The starting design is a 66-residue minibinder set against a response regulatory domain-containing protein from Candidatus Peregrinibacteria.

Target sequence: MIFLIADDSAGKTLMLKTLIKKSGIEAHIVTATTTETAKQLIDSHTIDAAFVDYEMPTENGPAVIAYLRNNQPEARIALASSSDNSARQAEAMEAGAETCICTSYAPDTVEETVLNLLESWK

Starting binder: SLRLEIIEEILLRIAYLIMSARSRKHKNSKKLEKDPGDEKARREYDFAAEQERILDRLFKAVRALQ

Modelled complex:
């Protein structure tokens, strides 16, 4: 299973990687800190699942989400944002995300939410 | 590789502390949206924001040891 993490925060990326490992999914994780790198990884891999941040250099995360959905319609895609702003969440869903996760909630809540999502993606 | 394993564990612990600080910022930000004059919520927000700033610097410094 190939996982894309498109996020310019090293700390959030490390946390998400750790949760993917904890889920028991055997994953090859590719990471991008810019929309350009994320698109390059989408061009060179079959992405099974993705966590995409909203705030990305150059373009925001919905550009990556739309690119992934348009090129790989079976990919599982979640917005993983520090904001629970409803307009940003709606933008991500319209671009092709199946759900939105707020990473600014309590750590135990974020972990439970992410692990439950990962279980549903198995 | 014991050194790298220890550094990664430290980074993970710092990342979780950053998330905790962000959660306290978020909680108090919501209180301030409802009541902009809530001085306790403002103080808690400011402390959490400063904690996040310090921890982010620490994360970057420790990451540079890899």
């Amino acid at each position: 299973m190939i996982f894309l993490i498109a996020d310019d925060s090293a700390g959030k990326t490390l946390m998400l990687k750790t949760l993917i490992k904890k889920s028991g999914i055997e994953a090859h994780i590719v990471t991008a800190t810019t929309t350009e790198t994320a698109k390059q990884l989408i061009d060179s891999h079959t992405i099974d699942a993705a966590f995409v941040d909203y705030e990305m250099p150059t373009e925001n995360g919905p550009a990556v989400i739309a690119y992934l959905r348009n090129n790989q319609p079976e990919a599982r895609i979640a917005l993983a944002s520090s904001s629970d702003n409803s307009a940003r969440q709606a933008e991500a869903m319209e671009a092709g995300a199946e759900t939105c996760i707020c990473t600014s909630y309590a750590p135990d809540t974020v972990e439970e939410t992410v692990l439950n999502l990962l279980e549903s993606w198995k | 590789s014991l050194r790298l394993e220890i550094i990664e564990e430290i980074l993970l612990r710092i990342a979780y502390l950053i998330m905790s600080a962000r959660s306290r910022k978020h909680k108090n930000s919501k209180k301030l949206e409802k009541d902009p004059g809530d001085e306790k919520a403002r103080r808690e927000y400011d402390f959490a924001a400063e904690q996040e700033r310090i921890l982010d610097r620490l994360f970057k410094a420790v990451r540079a040891l890899q």

All structures and binding outcomes here are computed, not measured.

The binder's first helix supplies most of the interface. Its L12, A15 and Y16 lie against a target helix bearing G11, L14, M15 and T18, and its M19 sits among target M15, P107 and V110. Further along, binder S23, H26 and K30 meet the target loops around D84 and S104 to A106. From the second helix, binder F59 and R63 rest on target A10.

## Position 63

The change is R to E at position 63, where the arginine leans on target A10. Against the target, the variant is predicted to perform on par with the start. The glutamate only grazes A10, suggesting that this contact matters little. The change is not kept.

## Position 16

Binder Y16 lies against target M15. After Y to R at position 16, the modelled interface is plausibly more stable. The arginine forms salt bridges with target D108 and E111, which probably outweigh the lost tyrosine contact and the loosening of binder A15 from target G11. This becomes the best design so far.

## Positions 19 and 59

M to Q at position 19 and F to M at position 59 replace residues touching target M15, P107 and V110, and target A10, G11 and L14, respectively. In predicted binding, the advantage goes heavily to the best design so far. The variant has no reliable placement. Two hydrophobic contacts may be weakened at once, and neither change is kept.

## Position 16

R to E at position 16 reverses the charge paired with target D108 and E111. Given this change, the binder is expected to bind far worse. No dependable pose emerges, probably because repulsion between acids replaces the salt bridges. Binder R16 stays.

## Positions 20 and 30

This design combines S to R at position 20, which brushes target P107, with K to Q at position 30, which forms a salt bridge with target D84. From what the model says, the pair likely diminishes binding. Binder R20 settles against P107, but Q30 hardly reaches D84. The lost bridge may cost more than the new contact returns, and both changes are dropped.

## Positions 11 and 12

Binder L11 skims target L14, while binder L12 nestles against target L14 and T18. The prediction for L to W at position 11 with L to S at position 12: a much worse binder. Its placement is uncertain. Serine may leave the hydrophobic patch uncovered, or tryptophan may crowd it. Both leucines stay.

## Positions 12 and 16

L to F at position 12, beside target L14 and T18, comes with R to E at position 16, the partner of target D108 and E111. The variant is predicted to perform far worse than the best design so far, finds no convincing pose and is discarded. The charge reversal alone does similar harm, so little can be inferred about the phenylalanine.

## Positions 16 and 26

R to K at position 16 alters the residue bridging target D108 and E111. H to R at position 26 replaces one that hydrogen-bonds to target D84 and touches S104 and Y105. The modelled interface is plausibly much less stable, with no settled geometry. Lysine may bridge the acids less well, or arginine may fit the loops poorly. Neither is kept.

## Positions 15 and 59

The changes are A to D at position 15, just touching target G11, and F to Y at position 59, against target A10, G11 and L14. In computed binding, the best design so far has a large advantage and is retained. The variant cannot be placed reliably. Either change could bury a polar group without a partner.

## Positions 12 and 59

L to E at position 12 affects the contact with target L14 and T18, and F to L at position 59 affects that with target A10, G11 and L14. With both, the binder is expected to bind far worse, and its pose is unresolved. A charge on nonpolar surface and the loss of a broad ring are both plausible causes. Neither change carries forward.

## Positions 11 and 15

L to D at position 11 and A to K at position 15 replace residues that lightly touch target L14 and G11, respectively. According to the model, this likely diminishes binding sharply. No trustworthy pose results, perhaps because charges are costly to bury here or because the lysine approaches target K12. The design is set aside.

## Positions 11 and 59

Binder L11 grazes target L14, and binder F59 covers target A10, G11 and L14. The prediction for L to Y at position 11 with F to Y at position 59: a much worse binder, again without a clear pose. Both designs with binder Y59 fare badly, which casts suspicion on its hydroxyl, though neither isolates it. Both changes are dropped.

## Positions 23 and 52

S to A at position 23 removes a hydrogen bond to the backbone of target A106, while E to A at position 52 alters a residue without lasting target contact. Predicted performance is on par with the best design so far. Binder A23 meets target Y105 and binder S20 meets target P107, perhaps offsetting the lost bond. Binder A52 remains uninvolved, and neither change is kept.

## Position 22

Binder R22 just reaches target S9 and S104. After R to Q at position 22, the modelled interface is plausibly more stable. The glutamine only brushes target T103 and S104, while binder A15 gains contact with target G11 and binder R63 leaves target A10. These shifts do not clearly explain the gain. This is now the best design so far.

## Position 23

The change is S to G at position 23, where the serine now lightly touches target S104, Y105 and A106. Predicted binding favors the best design so far. Glycine grazes only S104. Binder M19 loses target P107 and V110, and binder H26 trades target Y105 for S83. Glycine may loosen the helix, as alanine would not. The serine stays.

## Positions 12 and 19

L to I at position 12, against target L14, M15 and T18, is paired with M to F at position 19, against target M15, P107 and V110. The binder is expected to bind about the same. Its I12 keeps only target L14, its F19 turns to target G11, K12 and M15, and its H26 loses the hydrogen bond to target D84. Gains and losses seem to cancel, and neither change is adopted.

## Positions 20 and 22

S to A at position 20, at the edge of target P107, accompanies Q to R at position 22, near target T103 and S104. From what the model says, this likely diminishes binding. Both new residues make only glancing contacts, and binder A15 loses target M15. The earlier result at position 22 points to the returning arginine as the cause. Neither change is kept.

## Positions 9 and 15

Binder E9 has no persistent target contact, while binder A15 rests on target G11 and M15. The prediction for E to A at position 9 with A to Q at position 15: a much better binder. Its A9 stays off the interface, its Q15 lies on target G11, and its R63 regains target A10. The contacts do not account for so large a gain, and neither change can be credited alone. Both carry forward.

## Positions 15 and 26

Q to H at position 15 alters the contact with target G11. H to F at position 26 replaces a residue that hydrogen-bonds to target D84 and touches Y105. The variant is predicted to perform better than the best design so far. Binder H15 hydrogen-bonds to the backbone of target G11 and lies against G11, K12 and M15. Binder F26 gives up the hydrogen bond but fits among target D84, C102, S104 and Y105. Broader contact at either site may explain the gain, and both changes are kept.

## What the target wants

The best design overall carries A9, H15, R16, Q22 and F26. It has a confidently modelled interface and is predicted to bind far better than the start.

Final binder: SLRLEIIEAILLRIHRLIMSAQSRKFKNSKKLEKDPGDEKARREYDFAAEQERILDRLFKAVRALQ

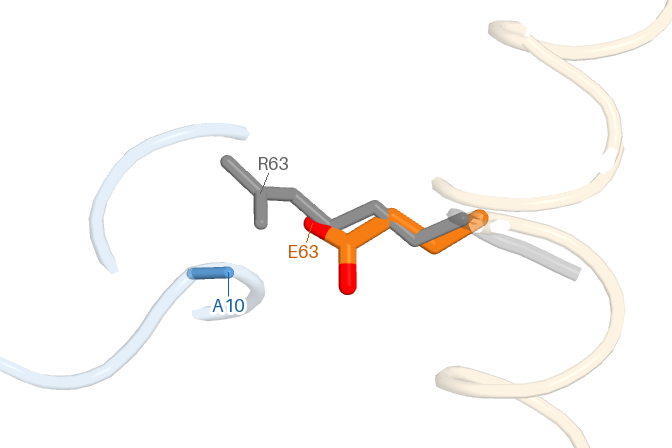
R to E at position 63 beside target A10, with the old side chain gray, the new one orange and target residues blue. Throughout, dashed lines are the polar contacts of just the one model drawn; only those that persist from model to model count as bonds in the text.



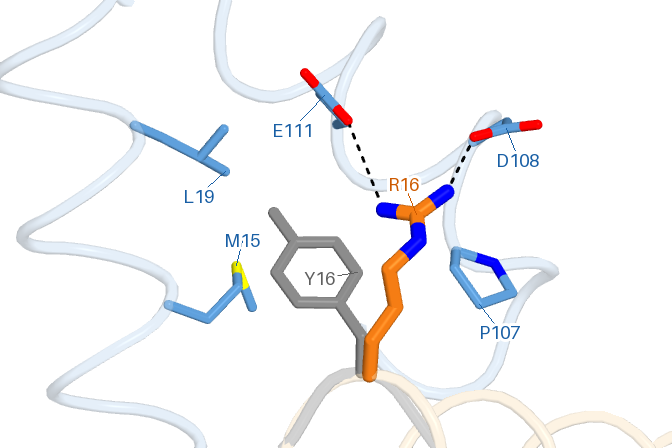
Y to R at position 16, with target M15, D108 and E111.



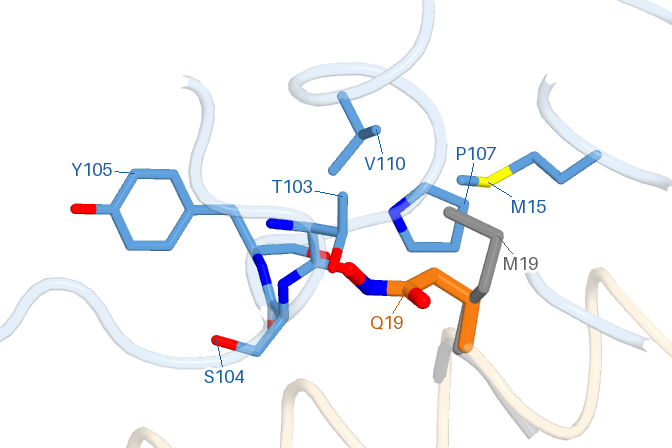
M to Q at position 19, with target M15, P107 and V110.



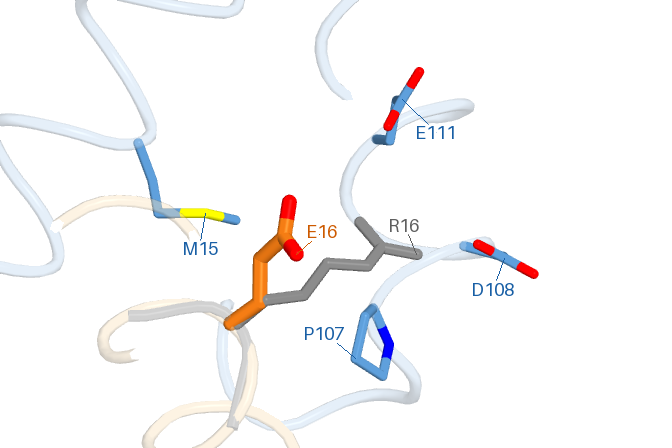
R to E at position 16, near target D108 and E111.



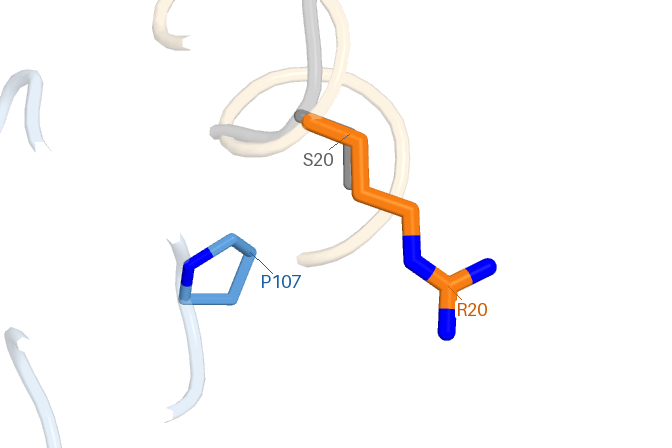
S to R at position 20, beside target P107.



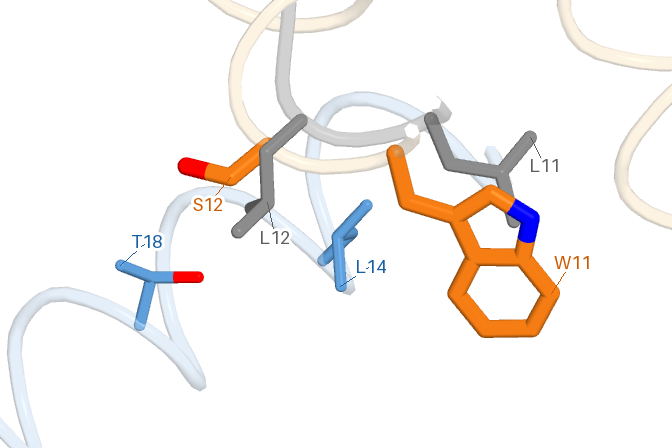
L to W at position 11 and L to S at position 12, with target L14 and T18.



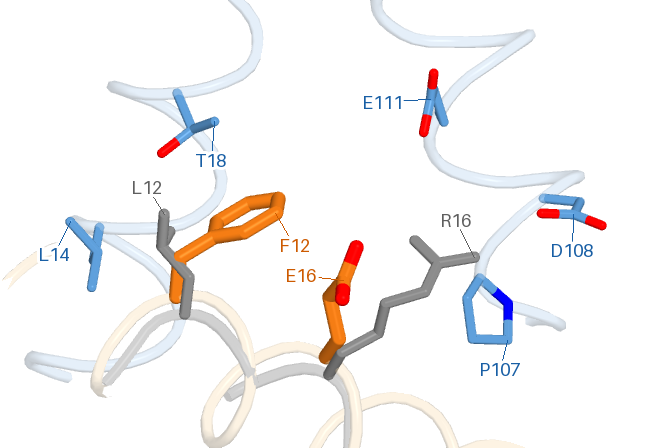
L to F at position 12 and R to E at position 16, with target L14, T18, D108 and E111.



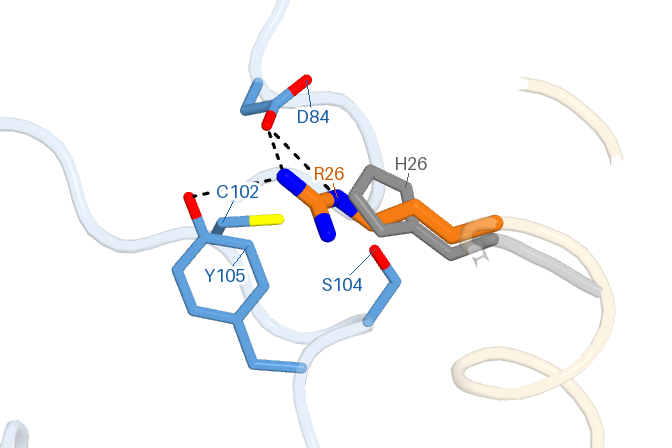
H to R at position 26, with target D84, S104 and Y105.



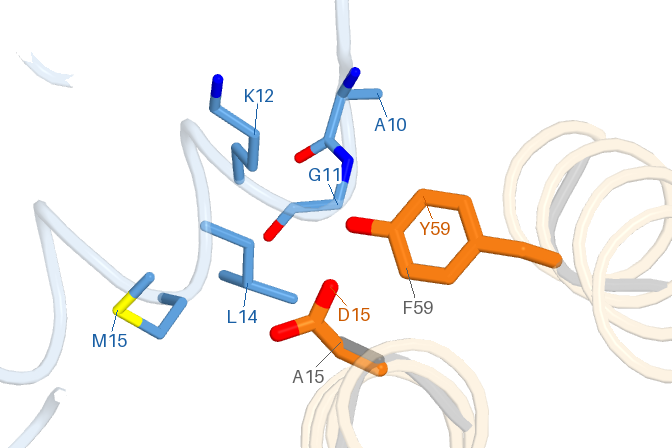
A to D at position 15 and F to Y at position 59, laid onto the earlier pose near target A10, G11 and L14.



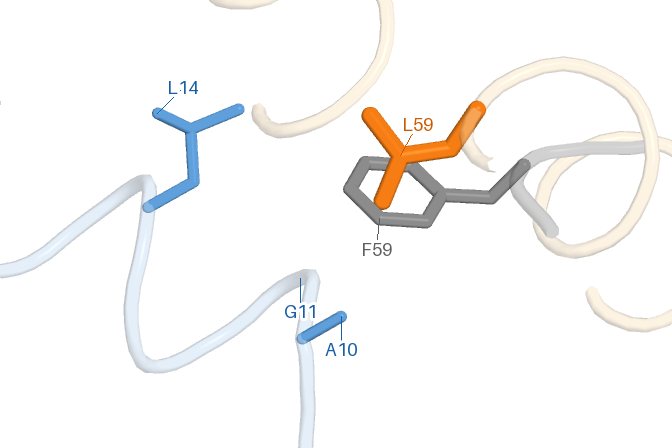
F to L at position 59, with target A10, G11 and L14.



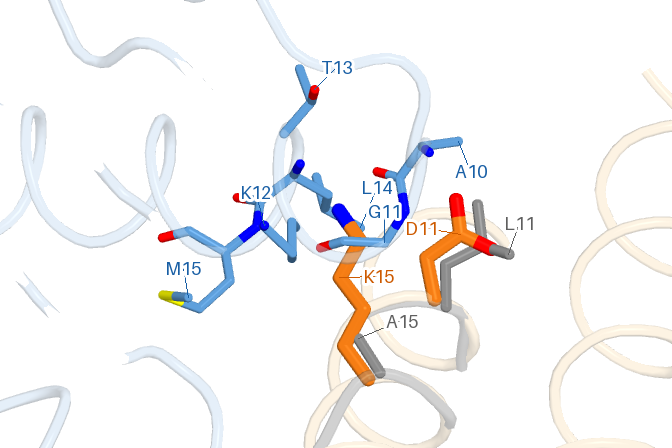
L to D at position 11 and A to K at position 15, laid onto the earlier pose near target G11, K12 and L14.



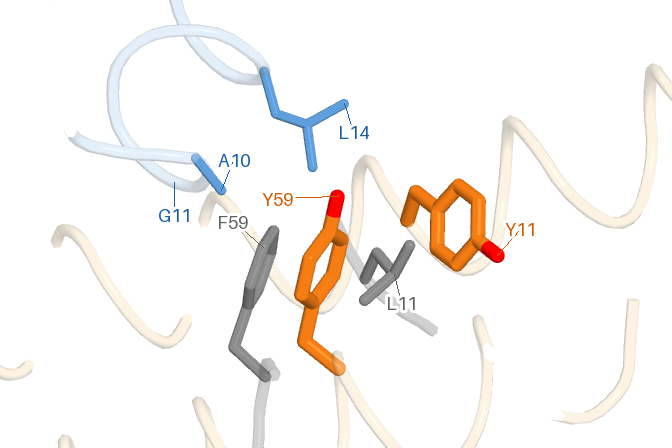
L to Y at position 11 and F to Y at position 59, with target A10, G11 and L14.



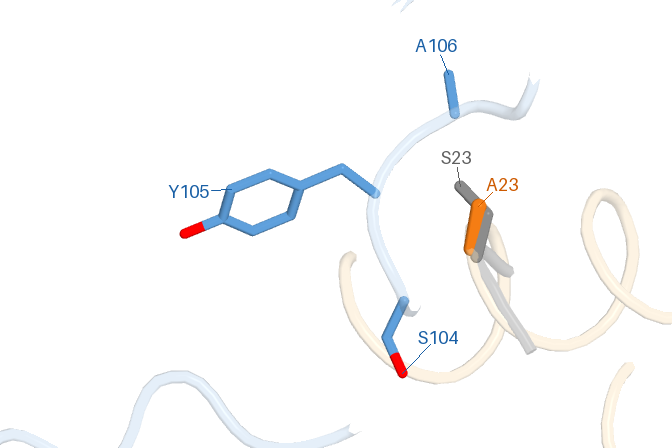
S to A at position 23, with target S104, Y105 and A106.



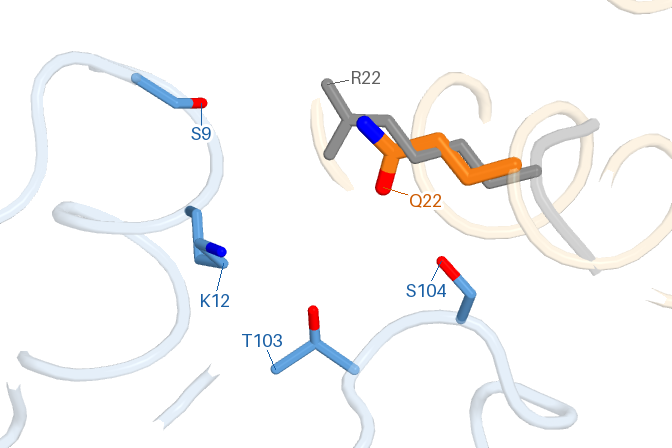
R to Q at position 22, with target S9, T103 and S104.



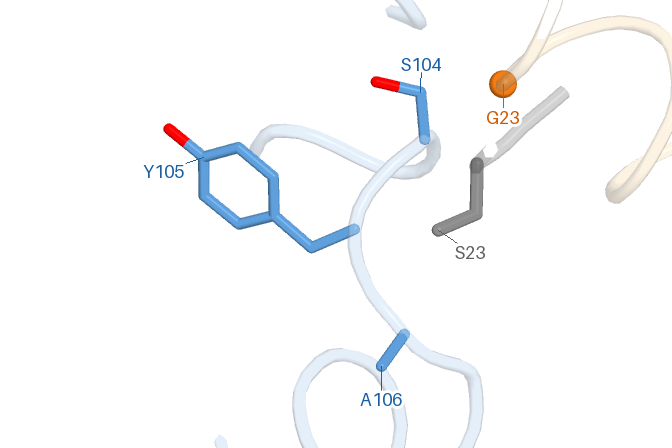
S to G at position 23, with target S104, Y105 and A106.



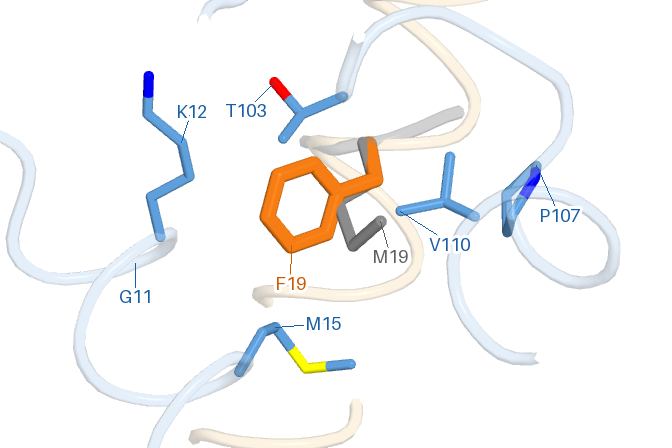
M to F at position 19, with target G11, K12, M15 and P107.



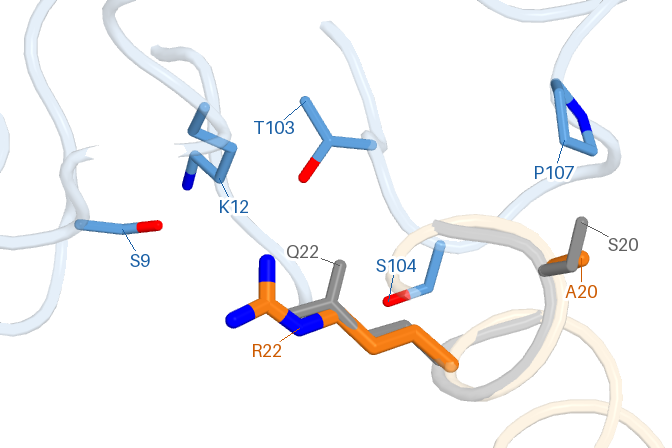
S to A at position 20 and Q to R at position 22, with target S9, S104 and P107.



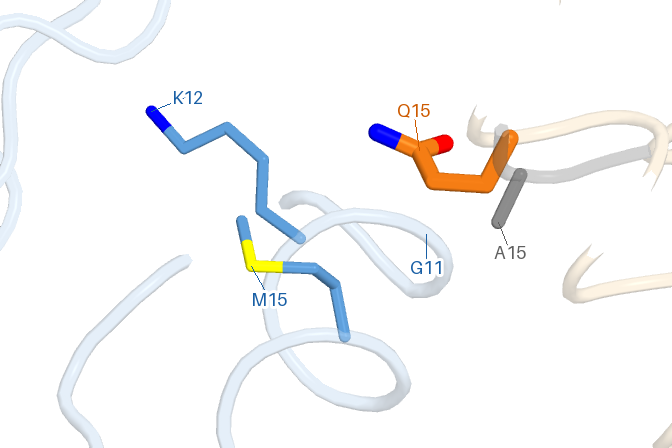
A to Q at position 15, with target G11, K12 and M15.



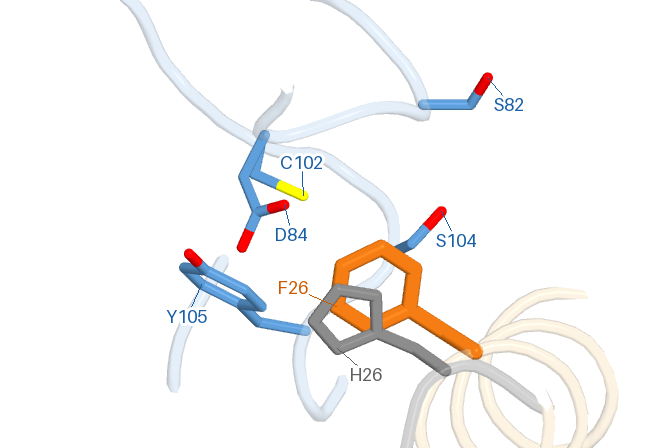
H to F at position 26, with target D84, C102, S104 and Y105.



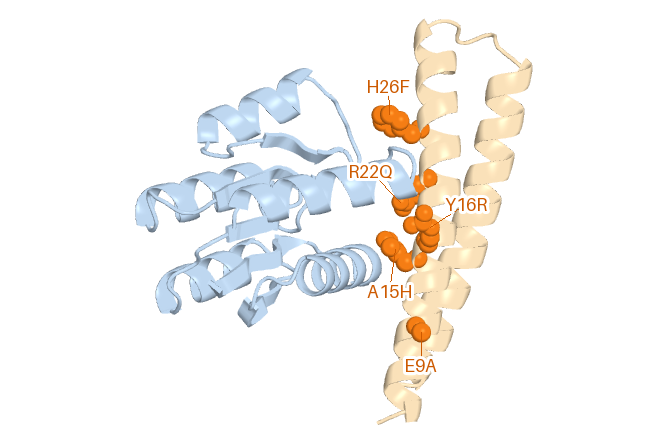
The final complex, with the target pale blue, the binder pale orange and the changed side chains as orange spheres.

The predictions favor an arginine at binder position 16, facing target D108 and E111, and hydrophobic side chains at binder positions 12, 19 and 59, with some latitude in shape at the first two. They also favor histidine at 15 together with phenylalanine at 26, glutamine over arginine at 22, and probably lysine at 30 to pair with target D84. They argue most directly against an acid at 16 and glycine at 23. Paired changes also suggest avoiding charges at 11 and 15, polar residues at 12 and 19, and replacements for binder F59.